Side-chain replacements in a nanobody against an IrrE-like protein

The target is an IrrE N-terminal-like domain-containing protein from Lactobacillaceae.

Target sequence: MNNDAFDYLLNYAWDKKIGYELTRELTPDSPSTAYPEEKLVIINMNWPNEKELPFQLAHEITHVTNGDDTQSKLYYHTTYKGKYGVEYKANIGGIELLVPYHFAEIEPESADIDQFIDAYAIPQYLRDYVIKETRNFYKIGE

Starting nanobody, numbered sequentially rather than by an antibody scheme: QVQLVESGGGLVQAEGSLRLSCLVSGDSVTLLVMGWYRQAPGKQREFVARITGSGSTRYADSVRGRFTISKDNSKKTLYLQMGSLQPEDTAVYYCRLGNGGDYWGQGTQVTVSS

Computed backbone of the complex, before any changes:
């Protein structure tokens, strides 16, 4: 796991008054969860692919900042293939948090989209959005 | 099986106090995240308070300073100490547990008379 990226996201959550629980008391197949009304995220530290943990944290933080409805919790446990809905918006919000962190000290000519995706185990169907957000970052950062 | 049973509700005068309890039963239950919600007639359920396994608490703005959430891990019990009660606190209060699943009690009625 990229510990510096994870700590950056915990600091972001702290600044947004979002509580977090990093637990090793869940089974490895239990997904991370958000409770937006409680301003709380739960991260399963037993997750088999540790490289994904920063992206899971960014995803759950985005559920809280978007104010997603907790009465619809079953949506947090389902994976949609579409590019819309609350889970998709949480995924793109997670990318939006990680892009500025990851590319902050990387020159545009050295930016490697596939290395970024691999480093955080970002789902491949989001690749076009990663490209779009990375271009937006360098445009603004100039 | 995990079961949550609330108790301690009732009728109380305005400015009064009540203490709600929620007993968690079941084998090897971890009290990872526990909370209280409430629902008044004709309204949506709303958040009241939560406490995490590490002891971090959060309160809805409407109850902060008047209500105190706590837990006793040895008794597997969640508490809500409610002070300075007002008629708008009248609701059914529900206990919630998050530990990989999401479990709810049946609720306990709190009625605050003016």
């Amino acid at each position: 796991m990229n510990n510096d990226a994870f700590d950056y996201l915990l600091n972001y959550a702290w600044d947004k008054k979002i509580g977090y629980e990093l637990t090793r008391e869940l089974t490895p197949d239990s997904p991370s969860t958000a409770y937006p009304e409680e301003k709380l995220v739960i991260i399963n530290m037993n997750w088999p692919n540790e490289k994904e943990l920063p992206f899971q944290l960014a995803h759950e933080i985005t559920h809280v900042t978007n104010g997603d409805d907790t009465q619809s919790k079953l949506y947090y446990h389902t994976t949609y293939k579409g590019k819309y809905g609350v889970e998709y918006k949480a995924n793109i919000g997670g990318i939006e948090l990680l892009v500025p962190y990851h590319f902050a000290e990387i020159e545009p000519e050295s930016a490697d989209i596939d290395q970024f995706i691999d480093a955080y185990a970002i789902p491949q169907y989001l690749r076009d959005y990663v490209i779009k957000e990375t271009r937006n970052f360098y445009k603004i950062g100039e | 099986q995990v079961q949550l049973v609330e108790s301690g509700g009732g009728l109380v005068q305005a400015e009064g106090s009540l203490r709600l309890s929620c007993l968690v039963s079941g084998d090897s239950v971890t009290l990872l995240v526990m909370g209280w919600y409430r629902q008044a007639p004709g309204k949506q359920r709303e958040f009241v308070a939560r406490i995490t396994g590490s002891g971090s608490t959060r309160y809805a703005d409407s109850v902060r300073g008047r209500f105190t959430i706590s837990k006793d891990n040895s008794k597997k019990t969640l508490y809500l100490q409610m002070g300075s009660l007002q008629p708008e606190d009248t609701a059914v209060y529900y206990c919630r547990l998050g530990n990989g699943g999401d479990y709810w009690g049946q609720g306990t009625q709190v009625t605050v008379s003016s």

All structures and binding outcomes described here are computed predictions, not measurements.

The first round makes R50S + G53R in the nanobody's CDR2, and the result is a poorer predicted binder. In the starting design, Arg50 hydrogen-bonds to the backbone of target Glu38 and Lys39 and lies against Glu38 and Leu40, while Gly53 only grazes target Glu21. The variant cannot be placed reliably. Serine is probably too short to reach that backbone, though the added bulk at 53 could also matter. The starting design remains the baseline.

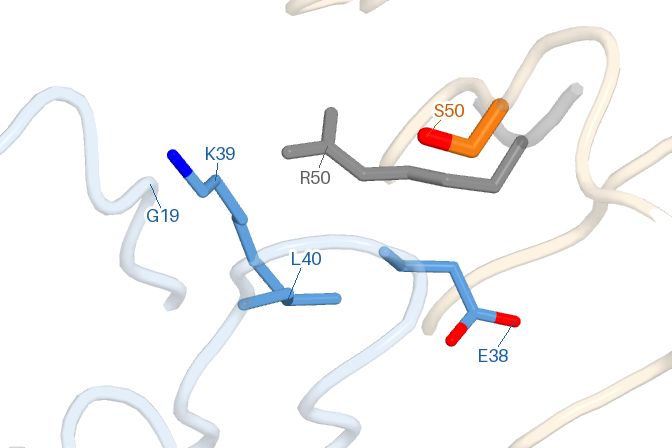
R50S near target Gly19, Glu38, Lys39 and Leu40, with the old side chain gray, the new one orange and target residues blue. Only one of the repeated predictions is pictured each time, with dashes for its possible hydrogen bonds; some don't hold up in repeat predictions, and the text doesn't count them.

With G53M + R96M, predicted binding is about the same. Met53 settles against target Glu25. In CDR3, Met96 keeps the arginine's contact with target Tyr35 but gives up its salt bridge to Glu38. Binder Thr52 and Arg58 also pick up contacts with target Glu21 and Glu38, respectively. Either the new packing offsets the lost charge pair or that pair is dispensable. Neither replacement is kept.

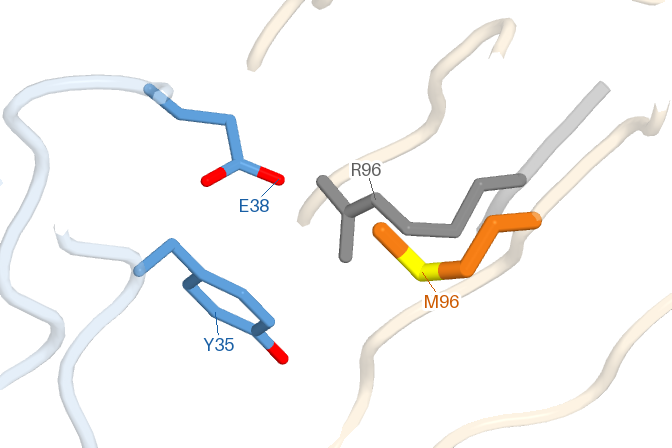
R96M beside target Tyr35 and Glu38.

Next comes S54L + G100D, which underperforms in silico. Binder Ser54 hydrogen-bonds to target Glu21, which a leucine side chain cannot do, and Gly100 in CDR3 brushes target Leu26, an unpromising neighbor for a carboxylate. Either could explain the loss, but the variant gives no dependable complex to inspect.

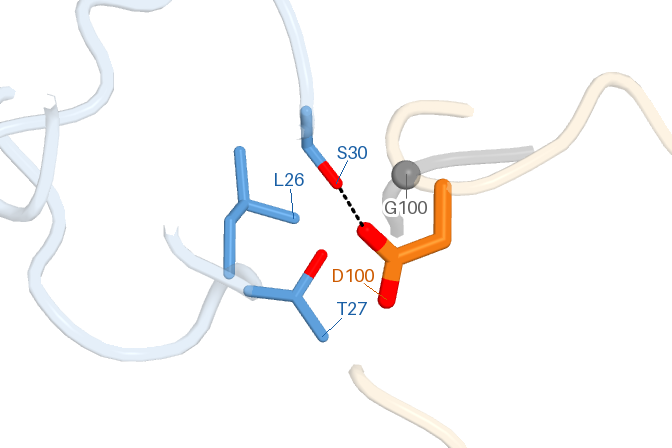
G100D with target Leu26, Thr27 and Ser30.

V33I + R96T is predicted to bind far worse, and its position on the target is uncertain. In the baseline, Val33 of CDR1 rests on Leu40 and Ile42 of a target strand, where a larger side chain may not fit. Threonine at binder position 96 probably lacks the reach that lets both arginine and methionine meet target Tyr35.

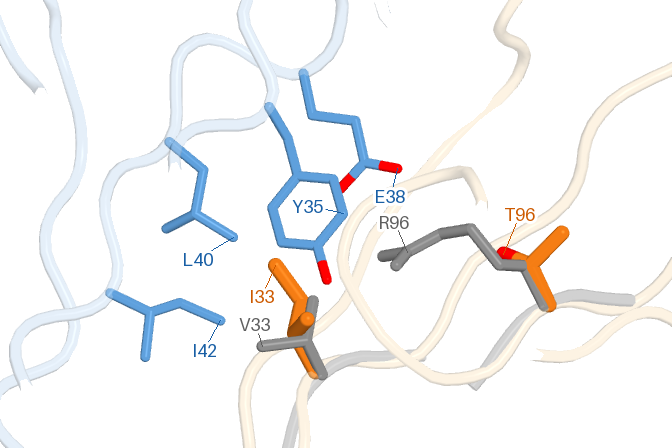
V33I + R96T laid onto the earlier design's pose, with target Tyr35, Glu38, Leu40 and Ile42.

The next round makes G101V + D102N in CDR3, and the modelled interaction gets stronger. Asp102 only skims target Lys73, whereas Asn102 hydrogen-bonds to target Tyr35. Position 101 has no persistent contact as either glycine or valine. Elsewhere, binder Arg58 gains packing on target Glu38, and Arg50 loses its bond to the target's Lys39 backbone. The new amide bond is the likelier source of the gain, although the replacements are not separated. Both enter the baseline.

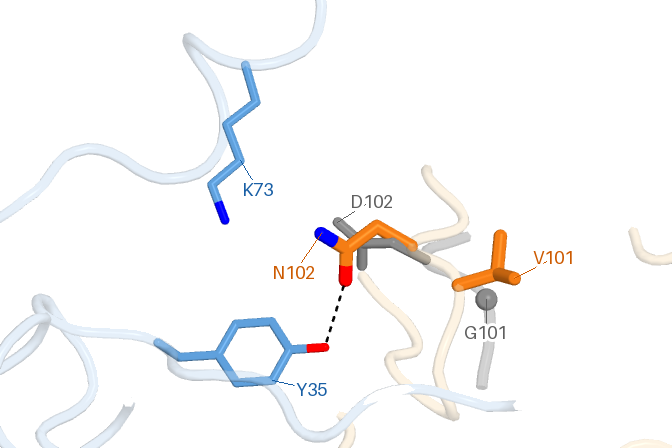
G101V + D102N with target Tyr35 and Lys73.

In CDR1, T30D + L32Q gives a much poorer predicted binder. Leu32 spans target Glu21, Thr23, Leu26 and Ile42, and glutamine trades that packing for a hydrogen bond to Thr23. Thr30 leans on target Glu25, while Asp30 hardly reaches Glu25 or Leu26. Lost hydrophobic cover and repulsion between acids may both contribute.

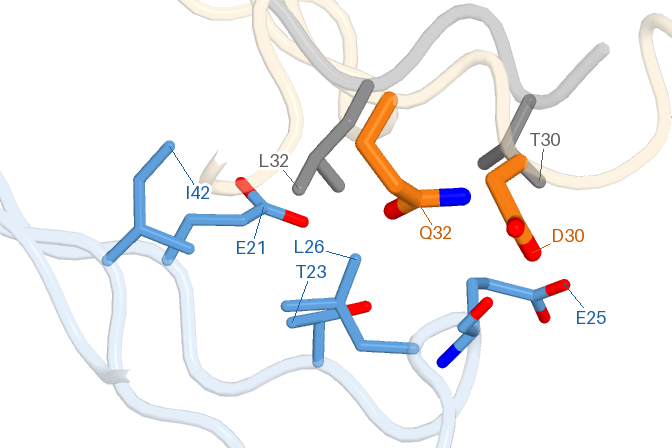
T30D + L32Q among target Glu21, Thr23, Glu25, Leu26 and Ile42.

R96N + G100Y underperforms badly in silico. It removes the arginine that lies on target Tyr35 and pairs with Glu38, and it puts a large ring where Gly100 just meets target Leu26. No trustworthy binding geometry emerges, so lost reach at 96 and crowding at 100 remain guesses.

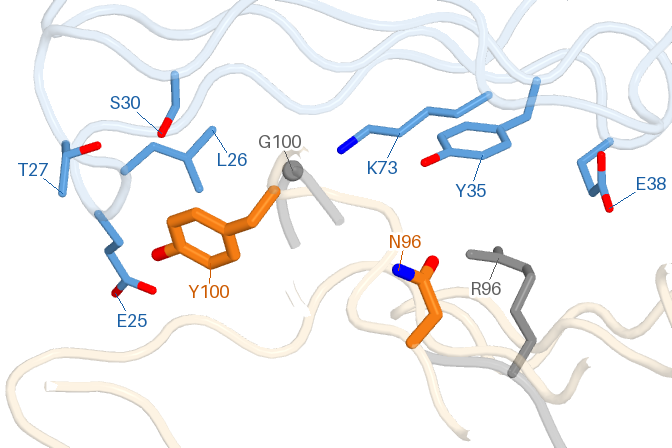
R96N + G100Y with target Glu25, Leu26, Tyr35 and Glu38 among the surrounding residues.

The single CDR3 replacement G98F is predicted to bind better. Glycine makes only glancing contact with target Tyr35, but phenylalanine packs against Thr33, Tyr35 and Ile42. The ring appears to cover a largely nonpolar patch of the target's strands that glycine leaves open. Phe98 joins the baseline.

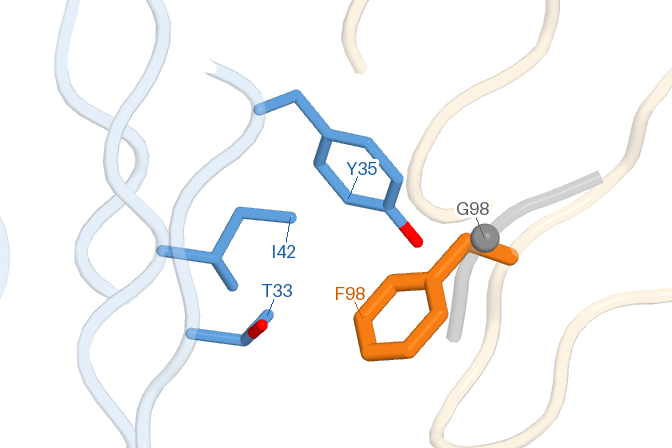
G98F with target Thr33, Tyr35 and Ile42.

With F98P + N99S, the modelled interaction gets much weaker. Proline removes the ring from target Thr33, Tyr35 and Ile42 and also constrains the CDR3 backbone. Since Asn99 has only marginal contact with target Leu26, proline is the more plausible cause, but the variant has no reliable placement to support this.

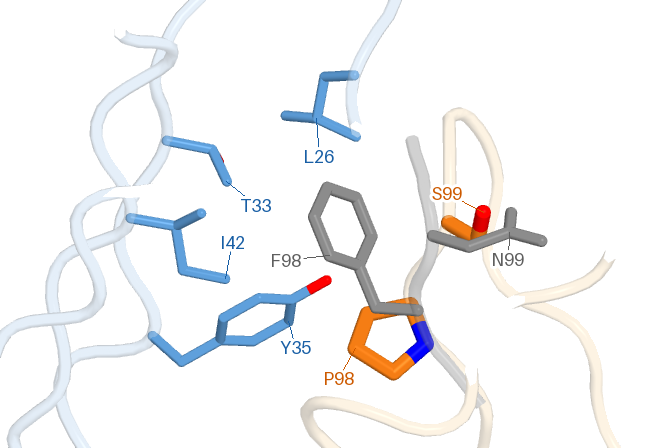
F98P + N99S laid onto the earlier design's pose, with target Leu26, Thr33, Tyr35 and Ile42.

R58Y + N99D is a far poorer predicted binder. Arg58 in CDR2 lies against target Glu38 and Lys39, so removing it might have relieved repulsion from the lysine. However, both replacements make the binder less positive against a site rich in glutamate, which may outweigh that relief. The complex is too uncertain to tell.

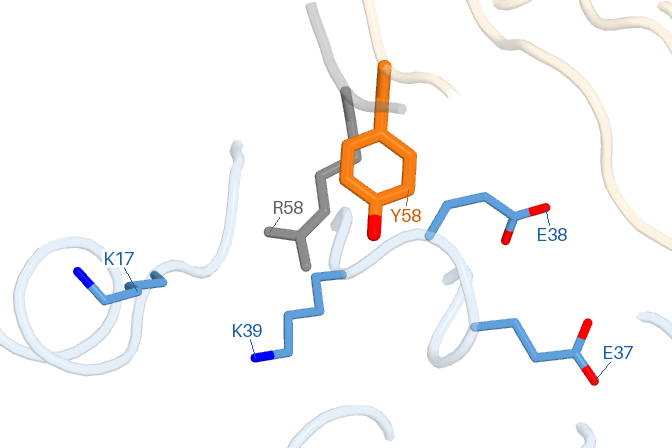
R58Y near target Lys17, Glu37, Glu38 and Lys39.

The pair R96I + F98W is predicted to bind much worse. Arg96 stacks on and hydrogen-bonds to target Tyr35 and bridges to Glu38, whereas Ile96 holds no lasting contact. Trp98 touches target Tyr35 and Glu38, leaving Thr33 and Ile42. The effects spread: binder Val33 loses target Ile42, Thr52 loses Leu40, and Ser54 loses its bond to Glu21. New contacts from binder Tyr37, Gly53 and Arg58 apparently do not compensate.

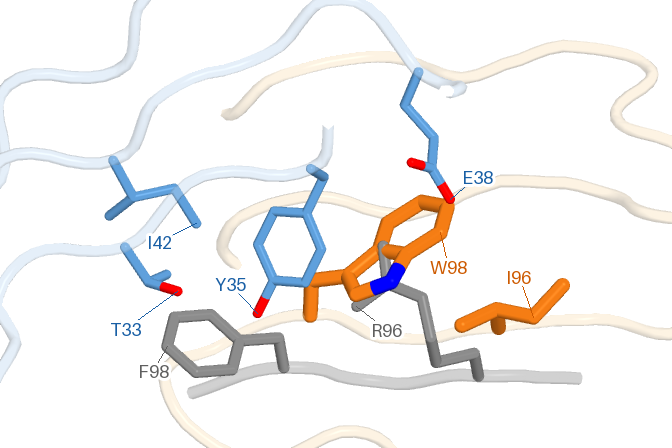
R96I + F98W with target Thr33, Tyr35, Glu38 and Ile42.

T52W + V101G outperforms the baseline in silico. In CDR2, Thr52 hydrogen-bonds to target Glu21 and touches Leu40; Trp52 lies across both and bonds to the backbone of target Tyr20. The restored Gly101 bonds through its own backbone to target Tyr35. The nanobody also shifts, so that its Leu32 gains target Ile42, its Val33 moves from Ile42 to Glu21, and its Gly53 backbone bonds to Glu21. Framework Phe47 leaves target Glu37 and Glu38. An indole, with a broad face and a hydrogen-bond donor, seems well suited to an exposed strand, but the gain belongs to the pair, and both are carried forward.

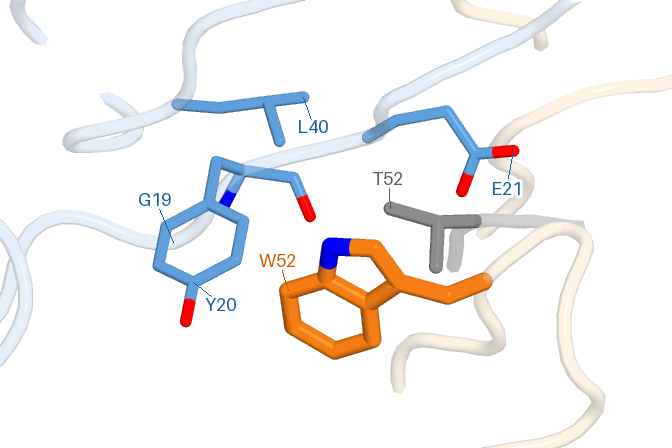
T52W beside target Gly19, Tyr20, Glu21 and Leu40.

With G101W alone, the modelled interaction gets weaker. The backbone hydrogen bond to target Tyr35 survives, so the contacts do not explain the loss. The loop may prefer a small, flexible residue in this pose, and Gly101 stays.

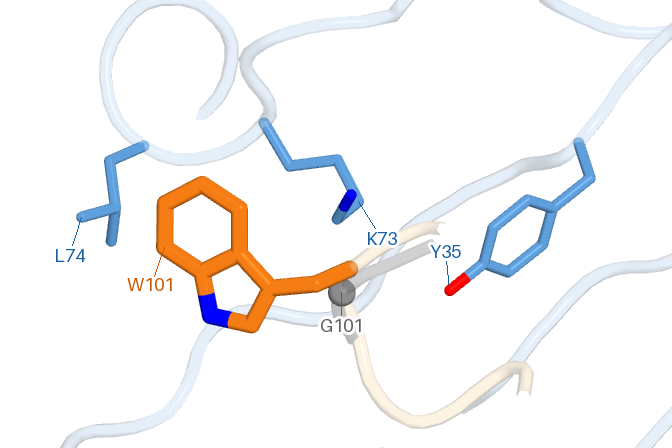
G101W near target Tyr35, Lys73 and Leu74.

L32Q, now on its own, is predicted to bind far worse. Leu32 covers target Thr23, Glu25, Leu26 and Ile42, and with glutamine the nanobody has no convincing placement. This replacement alone could therefore account for the earlier loss with T30D + L32Q, and the patch seems to need a nonpolar partner.

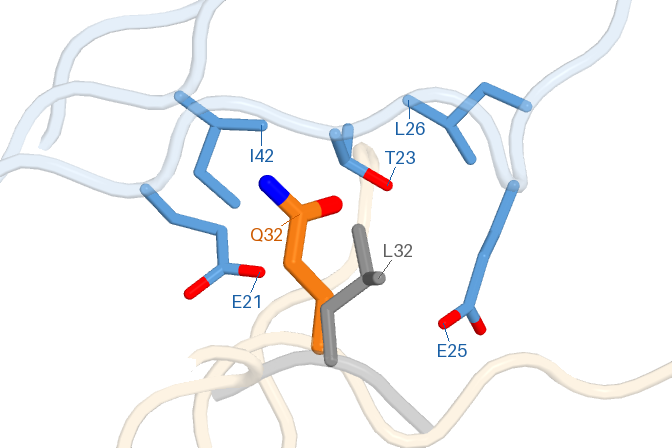
L32Q laid onto the earlier design's pose, with target Glu21, Thr23, Glu25, Leu26 and Ile42.

S54P + F98W underperforms by a wide margin in silico and yields no well-defined complex. In the baseline, Ser54 now only brushes target Glu21, while Phe98 sits against target Tyr35, Glu38 and Leu40. Proline may distort CDR2, and tryptophan may be too large at 98, though it has not been tried there alone.

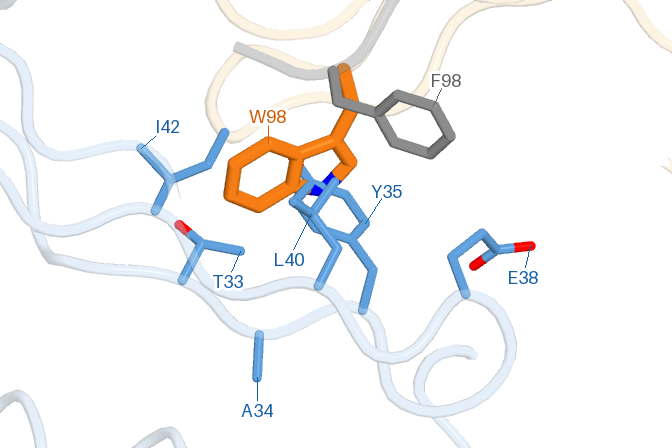
F98W laid onto the earlier design's pose, with target Thr33, Ala34, Tyr35, Glu38, Leu40 and Ile42.

R50K + N99I makes a much poorer predicted binder. Lys50 forms a salt bridge with target Glu38 in place of the arginine's packing and backbone hydrogen bond, and Ile99, like asparagine, stays at the fringe. Binder Arg96 gains a salt bridge to target Glu37, but binder Leu32 comes off Ile42, Trp52 loses its bond to Tyr20, and Asn102 comes off Tyr35. Extra charge pairs seem a poor exchange for close fit.

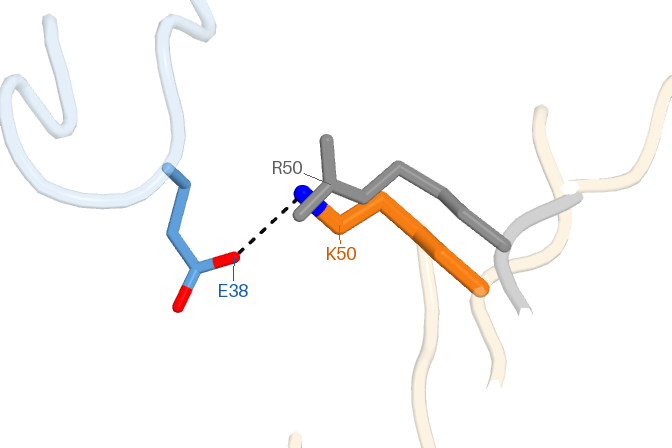
R50K beside target Glu38.

The best design overall is the baseline reached with T52W + V101G. It differs from the start by T52W + G98F + D102N, is predicted to bind far better, and has a confidently modelled interface.

Final sequence: QVQLVESGGGLVQAEGSLRLSCLVSGDSVTLLVMGWYRQAPGKQREFVARIWGSGSTRYADSVRGRFTISKDNSKKTLYLQMGSLQPEDTAVYYCRLFNGGNYWGQGTQVTVSS

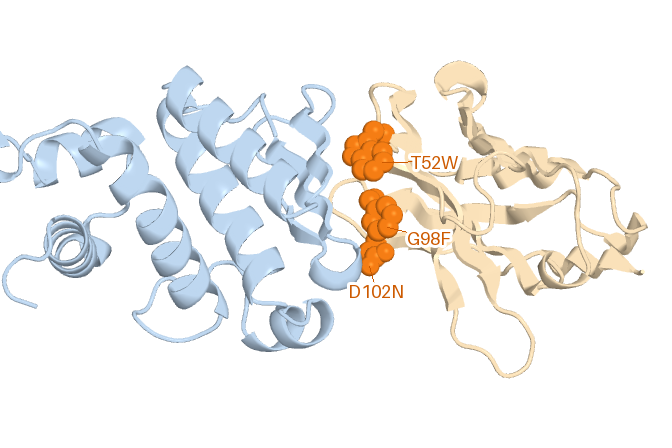
The final complex, with the target pale blue, the binder pale orange and side chains that differ from the start as orange spheres.

Against this target, the predictions favor nonpolar cover of the exposed strands, held by hydrogen bonds. On the binder, that means leucine at 32 over target Leu26 and Ile42, valine at 33 against Glu21 and Leu40, and phenylalanine at 98 against Tyr35. Single replacements support Leu32, Phe98 and glycine over tryptophan at 101. Trp52, which reaches the target's Tyr20 backbone, and Asn102, which ends up resting on Tyr35, are favored as members of pairs. The binder's Gly100 and Gly101 backbones also bond to Tyr35, while its Arg50 and Arg96 hold target Glu38. Length may matter more than charge at 96, since methionine is tolerated there alongside G53M.

The predictions disfavor glutamine at 32 and tryptophan at 101. On the weaker evidence of paired replacements, they also argue against short or branched residues at 96, replacing Arg50, tryptophan at 98, proline at 54 or 98, and added aspartates facing this already acidic surface.